Sequence changes in a minibinder against an Immunity protein 63 domain-containing protein

The target is an Immunity protein 63 domain-containing protein.

Target sequence: MEKFLSTKEIARKILDIVHEKLGVVSIPIEFDCPKDTSKEGTYVFSENNIYHYMFIEKGKIRFDNKYTSLFDISYIILKDVISPIAKDYEFKNRNDKQDFRRIWFSKELDLWTLFGEDFYERAKQEMDEILLNHPYIDE

Starting binder sequence: MLRELIEEARKASPRRRKRYITEIIFYVLILKKISELFAELKKNPELADEFLAEFRNNKEFAEEFIAYLED

The two are predicted to dock like this:
Amino acid sequence: MEKFLSTKEIARKILDIVHEKLGVVSIPIEFDCPKDTSKEGTYVFSENNIYHYMFIEKGKIRFDNKYTSLFDISYIILKDVISPIAKDYEFKNRNDKQDFRRIWFSKELDLWTLFGEDFYERAKQEMDEILLNHPYIDE
Amino acid sequence: MLRELIEEARKASPRRRKRYITEIIFYVLILKKISELFAELKKNPELADEFLAEFRNNKEFAEEFIAYLED
């Protein structure tokens, strides 16, 4: 069983690696346990040996996803950073004759290689599941 | 990004609009931005009707959208 990290340890690890690999200096996640639902946003915190990925909007907790592994919570946080970057790349390099997910997913997988083979394989698996249910549709 | 996609869908011909709506659905489901979609659709009620039509054509999309509303 891997060592359980505090909220601050997760924040430092994530912010260091996204800066190192992507040059990102800030991400749209609050590394803190919210006191109430008055401040909207995504929260990541560690409490009672559980990692929380929580979203608050319009005074309501929209979801509170719980993880027990550092890999799982790290993957979810990193996806919030990586996937939008890849989508912006796709939009700027759009090929209107093909499914937009071709460029998006290809670029996203390229970016995932910067974070290690395990993260890459997890992202590839999730994309494969999406495509199994919703195959590419080109024009 | 979502606002840009909504604007492109709103301006598009009927054939192109369906493609943009499908793109928006994938975008918001994959990136977990369903509540932002609701906010944009409140501003564009005609477009909201077209989204409902697409949900009827794609039952899996409709289930995730409905699940969000019920939470």

Every structure and effect described here is a computed prediction, with no laboratory measurement behind it.

1. The first variant, E to K at position 4 with L to F at position 31, reads as a probable gain in predicted affinity. In the binder's first helix, K4 rests against target F91, which E4 only grazed. In the second helix, F31 keeps the leucine's contacts with target P84 and W104 and adds S83. Fuller packing at either site could explain the gain. This variant becomes the parent sequence.

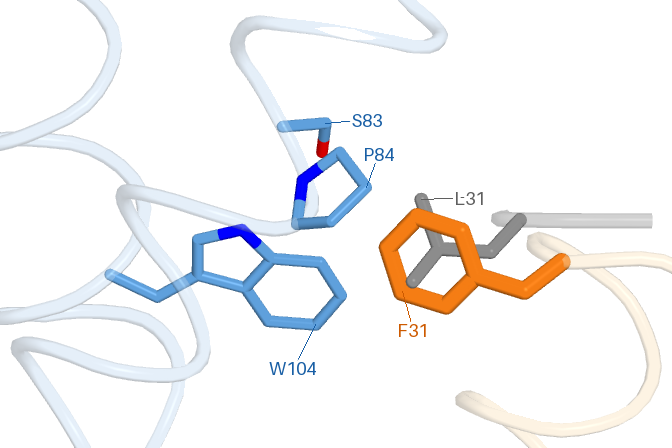
L to F at position 31, with the old side chain in gray, the new one in orange, and target S83, P84 and W104 in blue. Dashes in these pictures mark polar contacts in a single prediction; the text goes by what most predictions agree on, which may be fewer bonds.

2. If F to M at position 26 is applied to the binder, binding is expected to go down. Methionine still meets target F100, R101, W104 and F105, but loses the phenylalanine's contact with I130. A flexible chain may fill this largely nonpolar site less well than a broad, rigid ring. The parent sequence keeps F26.

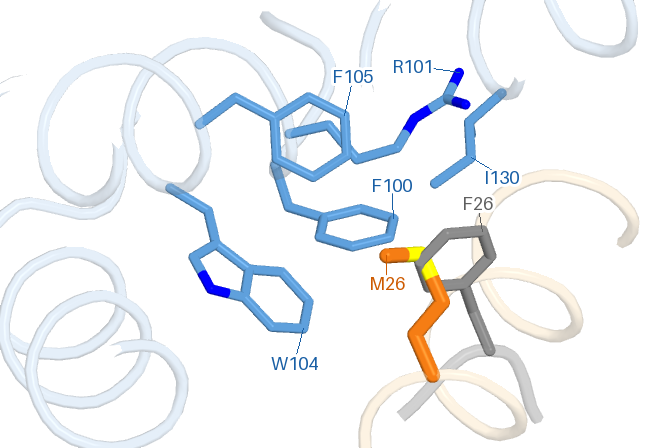
F to M at position 26, among target F100, R101, W104, F105 and I130.

3. The variant with D to H at position 71 is predicted to bind about as tightly as the parent sequence. The binder's terminal aspartate only brushes target K60 and R62, whereas histidine lies against R62 and hydrogen-bonds to its backbone. These added contacts bring no evident benefit, perhaps because a chain end is mobile. The mutation is set aside.

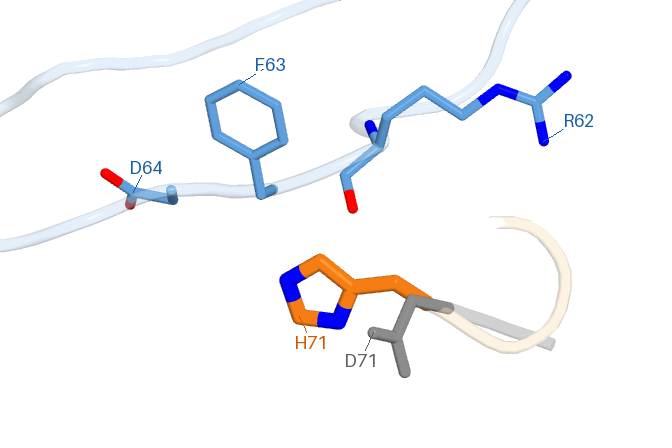
D to H at position 71, beside target R62, F63 and D64.

4. Modelled binding after Y to L at position 20 is tentatively improved. This second-helix position lies at the margin of the interface: tyrosine skims target R94 and D96, and leucine only R94. Elsewhere, binder E8 gains a salt bridge to target R94, while binder R16 loses one to target E139 and approaches the like-charged R94. These mixed shifts offer no clear explanation. L20 is carried forward.

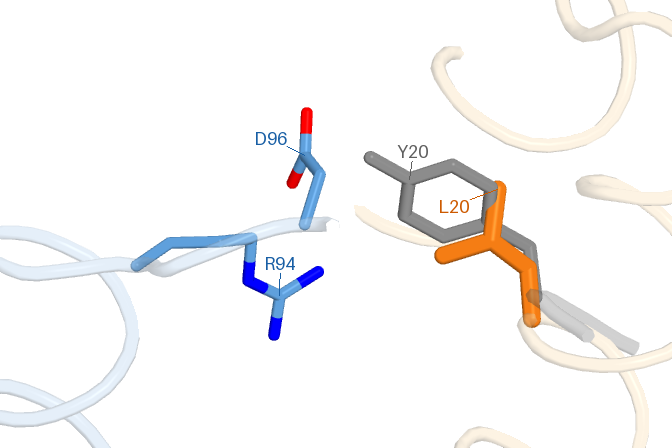
Y to L at position 20, near target R94 and D96.

5. The mutation K to M at position 32 reads as a probable loss in predicted affinity. From a binder loop, lysine lies against target F55 and F63, hydrogen-bonds to Y53 and forms a salt bridge with D80. Methionine preserves only the packing. The site appears to use both parts of lysine, its hydrocarbon stem and its charged tip, and K32 stays.

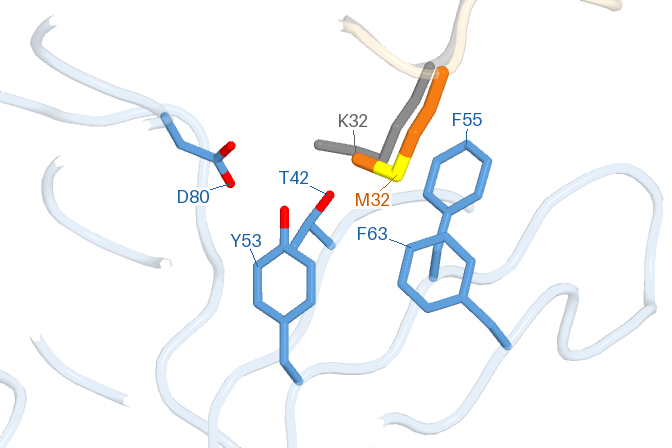
K to M at position 32, with target T42, Y53, F55, F63 and D80.

6. If I to A at position 30 is applied, binding is expected to go up. Both side chains contact target W104 from the second helix, so a methyl group suffices to reach the indole ring. Less bulk may let the helix settle more comfortably, although the contacts do not establish this. A30 joins the parent sequence.

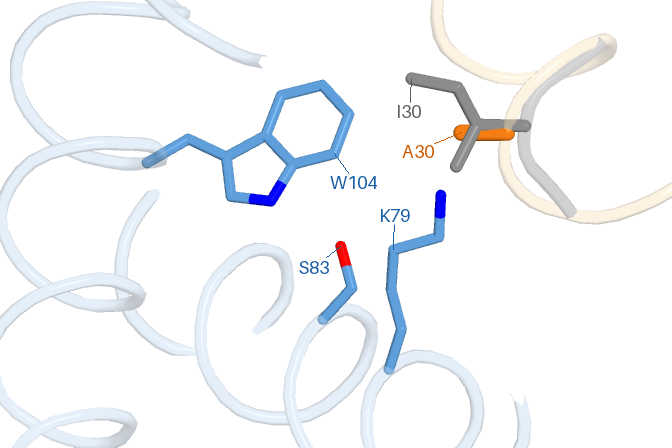
I to A at position 30, with target K79, S83 and W104.

7. The variant with Y to F at position 68 and D to E at position 71 is predicted to bind far less tightly than the parent sequence. In the binder's last helix, F68 lacks the hydroxyl but retains contact with target R62 and adds F55. At the terminus, D71 now has salt bridges to target K60 and R62, whereas E71 merely rests against R62. The lost bridges may matter, but histidine was tolerated here earlier, and neither mutation can be blamed alone. Both are discarded.

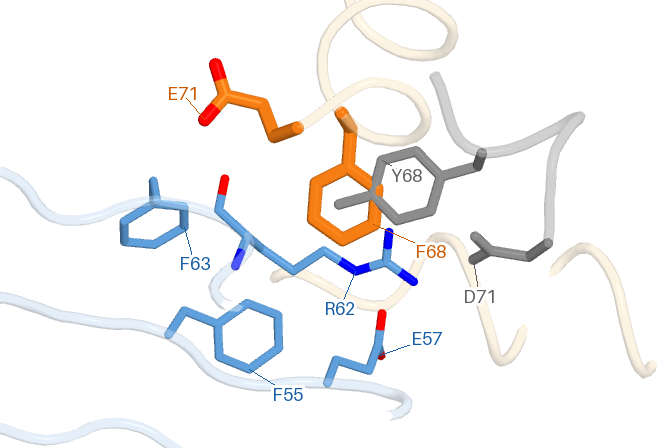
Y to F at position 68 and D to E at position 71, with the old binder laid onto the new pose beside target F55, E57, R62 and F63.

8. Modelled binding after E to M at position 8 and A to E at position 53 is tentatively improved. Binder E8 pairs with target R94 but also sits near the like-charged D96. Methionine exchanges both interactions for packing against target F91, extending the first helix's cover of that ring. Position 53, in the fourth helix, makes no lasting target contact in either form, so M8 is the likelier cause, though it is not tested alone. Both mutations are retained.

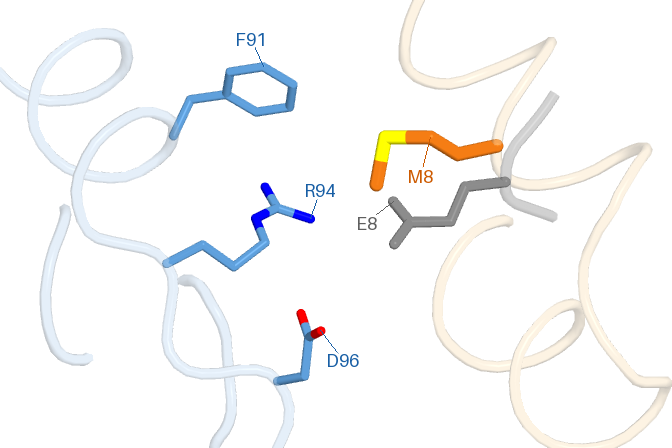
E to M at position 8, with target F91, R94 and D96.

9. The mutation L to A at position 5 reads as a probable large loss in predicted affinity. Leucine presses against target F91, which alanine fails to reach. Binder K4 and M8 also lose that ring, and binder M1 loses target K87. The spread of these losses suggests that L5 seats the whole first helix. The parent sequence keeps it.

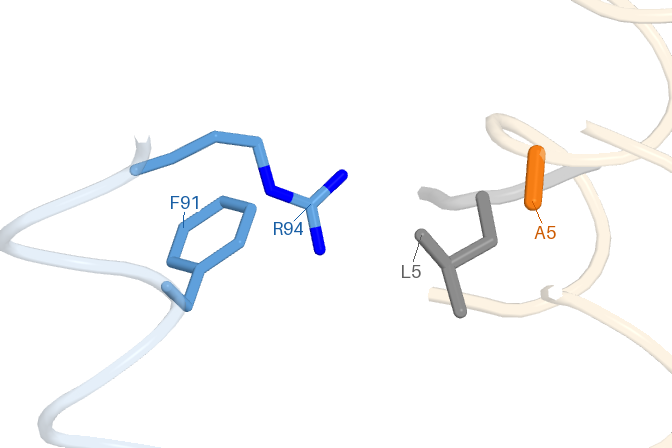
L to A at position 5, near target F91 and R94.

10. If E to Y at position 23 is applied, binding is expected to fall sharply. From the second helix, glutamate forms salt bridges with target K87 and R94 and lies against F100, despite the nearby negative charge of E90. With tyrosine, the binder cannot be placed reliably, so its new contacts are unknown. A bulky, neutral ring is plausibly a poor substitute between two positive side chains. E23 remains.

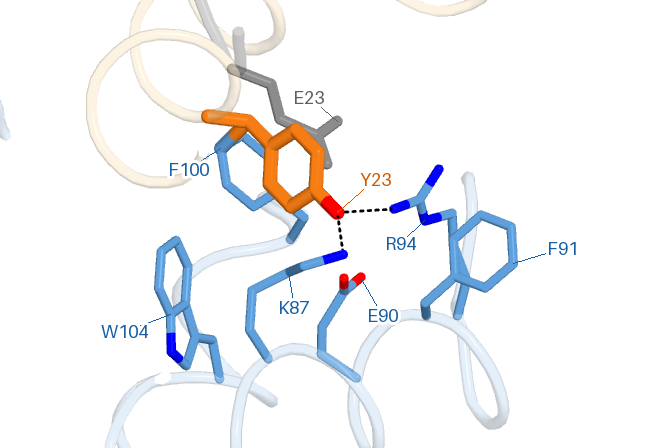
E to Y at position 23, among target K87, E90, F91, R94, F100 and W104.

11. The variant with F to Y at position 31 is predicted to bind much less tightly than the parent sequence. Tyrosine still meets target S83, P84 and K87, and adds a hydrogen bond to the S83 backbone. However, it loses target W104, and binder Y27 parts from target K87. Accommodating the hydroxyl seems to cost more in packing than the new bond returns. F31 is kept.

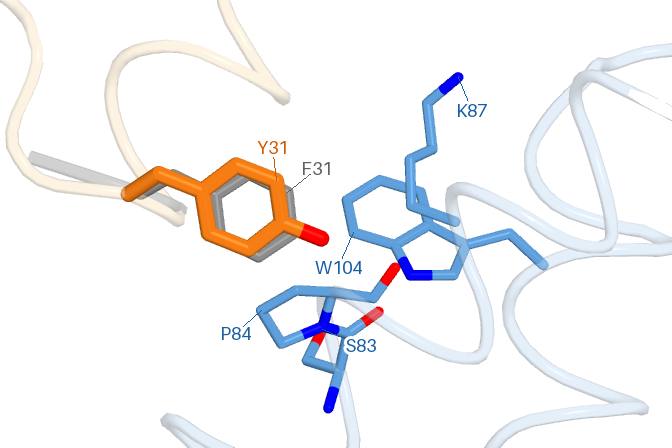
F to Y at position 31, with target S83, P84, K87 and W104.

12. Modelled binding after R to M at position 16 is, tentatively, much reduced. Arginine in the second helix forms a salt bridge with D96 in a target loop, which methionine scarcely reaches. Binder R19 gains hydrogen bonds to that loop's backbone, apparently without compensating. The charge pair seems to be worth a good deal, and R16 stays.

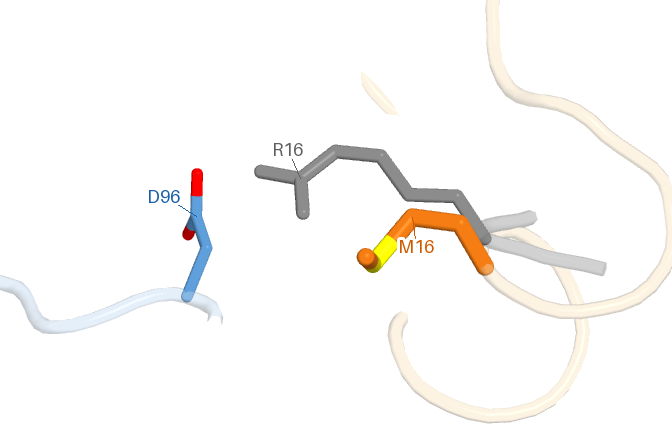
R to M at position 16, beside target D96.

13. The mutation L to F at position 5 reads as a probable loss in predicted affinity. Phenylalanine keeps target F91 and also reaches K87 and F100. Meanwhile, binder M8 loses target F91 and binder E23 loses its salt bridge to target K87, so the ring may be crowding its neighbours. With alanine apparently too small and phenylalanine too large, leucine remains.

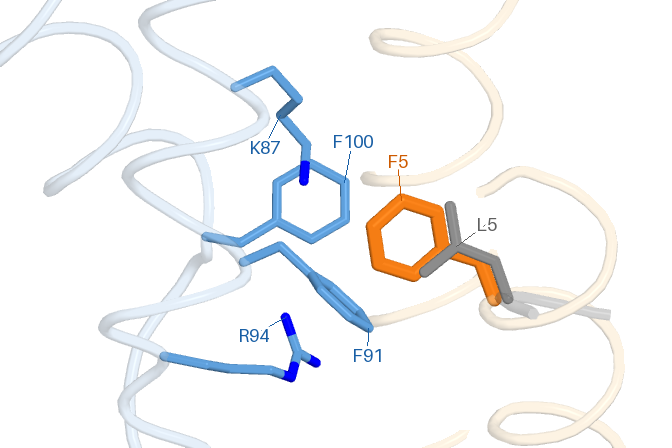
L to F at position 5, with target K87, F91, R94 and F100.

14. If R to E at position 16 and F to Y at position 26 are applied together, binding is expected to drop steeply. E16 replaces the salt bridge to target D96 with a meeting of negative charges. Y26 retains target F100 and R101 and hydrogen-bonds to the latter, but loses H134, as does binder F61. A penalty for charge reversal would agree with variant 12, although the tyrosine's share is unresolved. Neither mutation is kept.

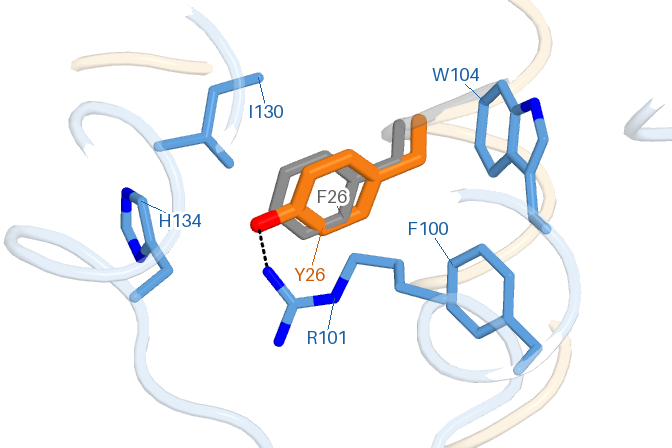
F to Y at position 26, among target F100, R101, W104, I130 and H134.

15. The variant with A to I at position 67 is predicted to bind about as tightly as the parent sequence. Either residue in this last-helix position makes only glancing contact with target R62, and no other contacts change. The extra hydrocarbon seems to find nothing to cover, and A67 stays.

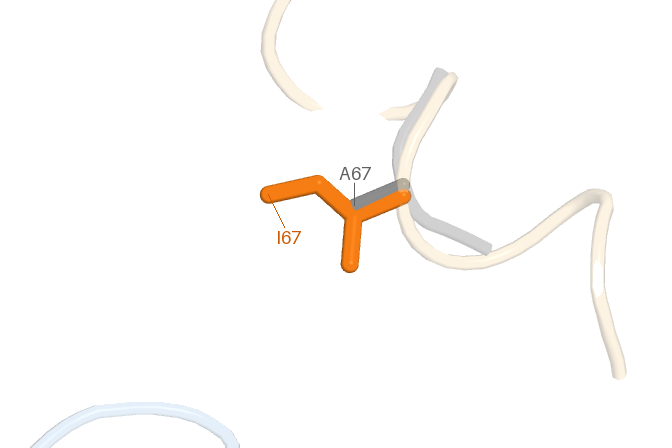
A to I at position 67, with no target residue close enough to be drawn.

16. Modelled binding after R to K at position 16 and F to D at position 26 is, tentatively, greatly reduced. Lysine preserves the salt bridge to target D96. Aspartate keeps target F100 but gives up R101 and H134, and binder E60 and F61 lose H134 too. A short, charged side chain in a largely nonpolar site is the likelier cause, though lysine is not tested alone. The parent sequence is unchanged.

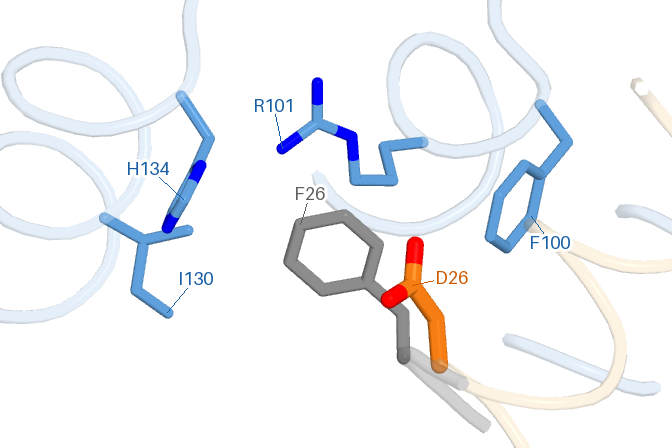
F to D at position 26, with target F100, R101, I130 and H134.

The best design overall is variant 8, which carries K4, M8, L20, A30, F31 and E53. Its interface is modelled with confidence, and its predicted binding is far better than that of the starting design.

Final binder sequence: MLRKLIEMARKASPRRRKRLITEIIFYVLAFKKISELFAELKKNPELADEFLEEFRNNKEFAEEFIAYLED

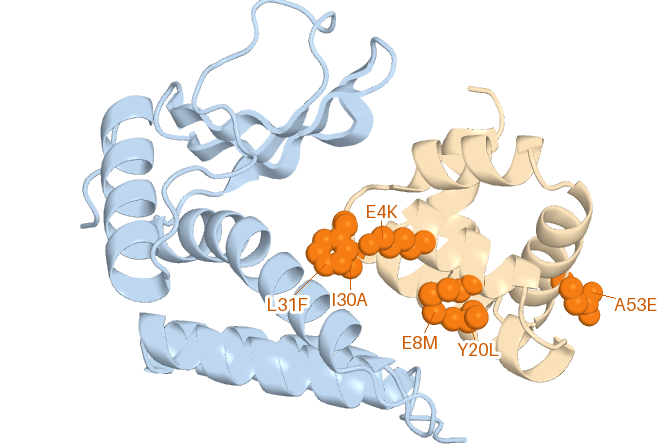
The final complex, with the target in pale blue, the binder in pale orange and the side chains that differ from the start as orange spheres.

Against this target, the predictions favor a second helix that combines charge pairing with aromatic packing. Binder R16 pairs with target D96, and binder E23 with target K87 and R94. Phenylalanine suits position 26, against target F100, R101 and H134, and position 31, against target P84 and W104. Between them, alanine is preferred to isoleucine at position 30, and at the margin leucine is preferred to tyrosine at position 20. Outside this helix, the favored arrangement has a medium-sized leucine at position 5, flanked by binder K4 and M8, covering target F91, and a lysine at position 32 reaching past aromatic rings to target D80.

The predictions disfavor removing the charges at positions 16, 23 and 32, giving up the ring at 26, adding a hydroxyl at 31, or shrinking or enlarging the residue at 5. They also caution against adding a contact when it displaces existing packing or a salt bridge.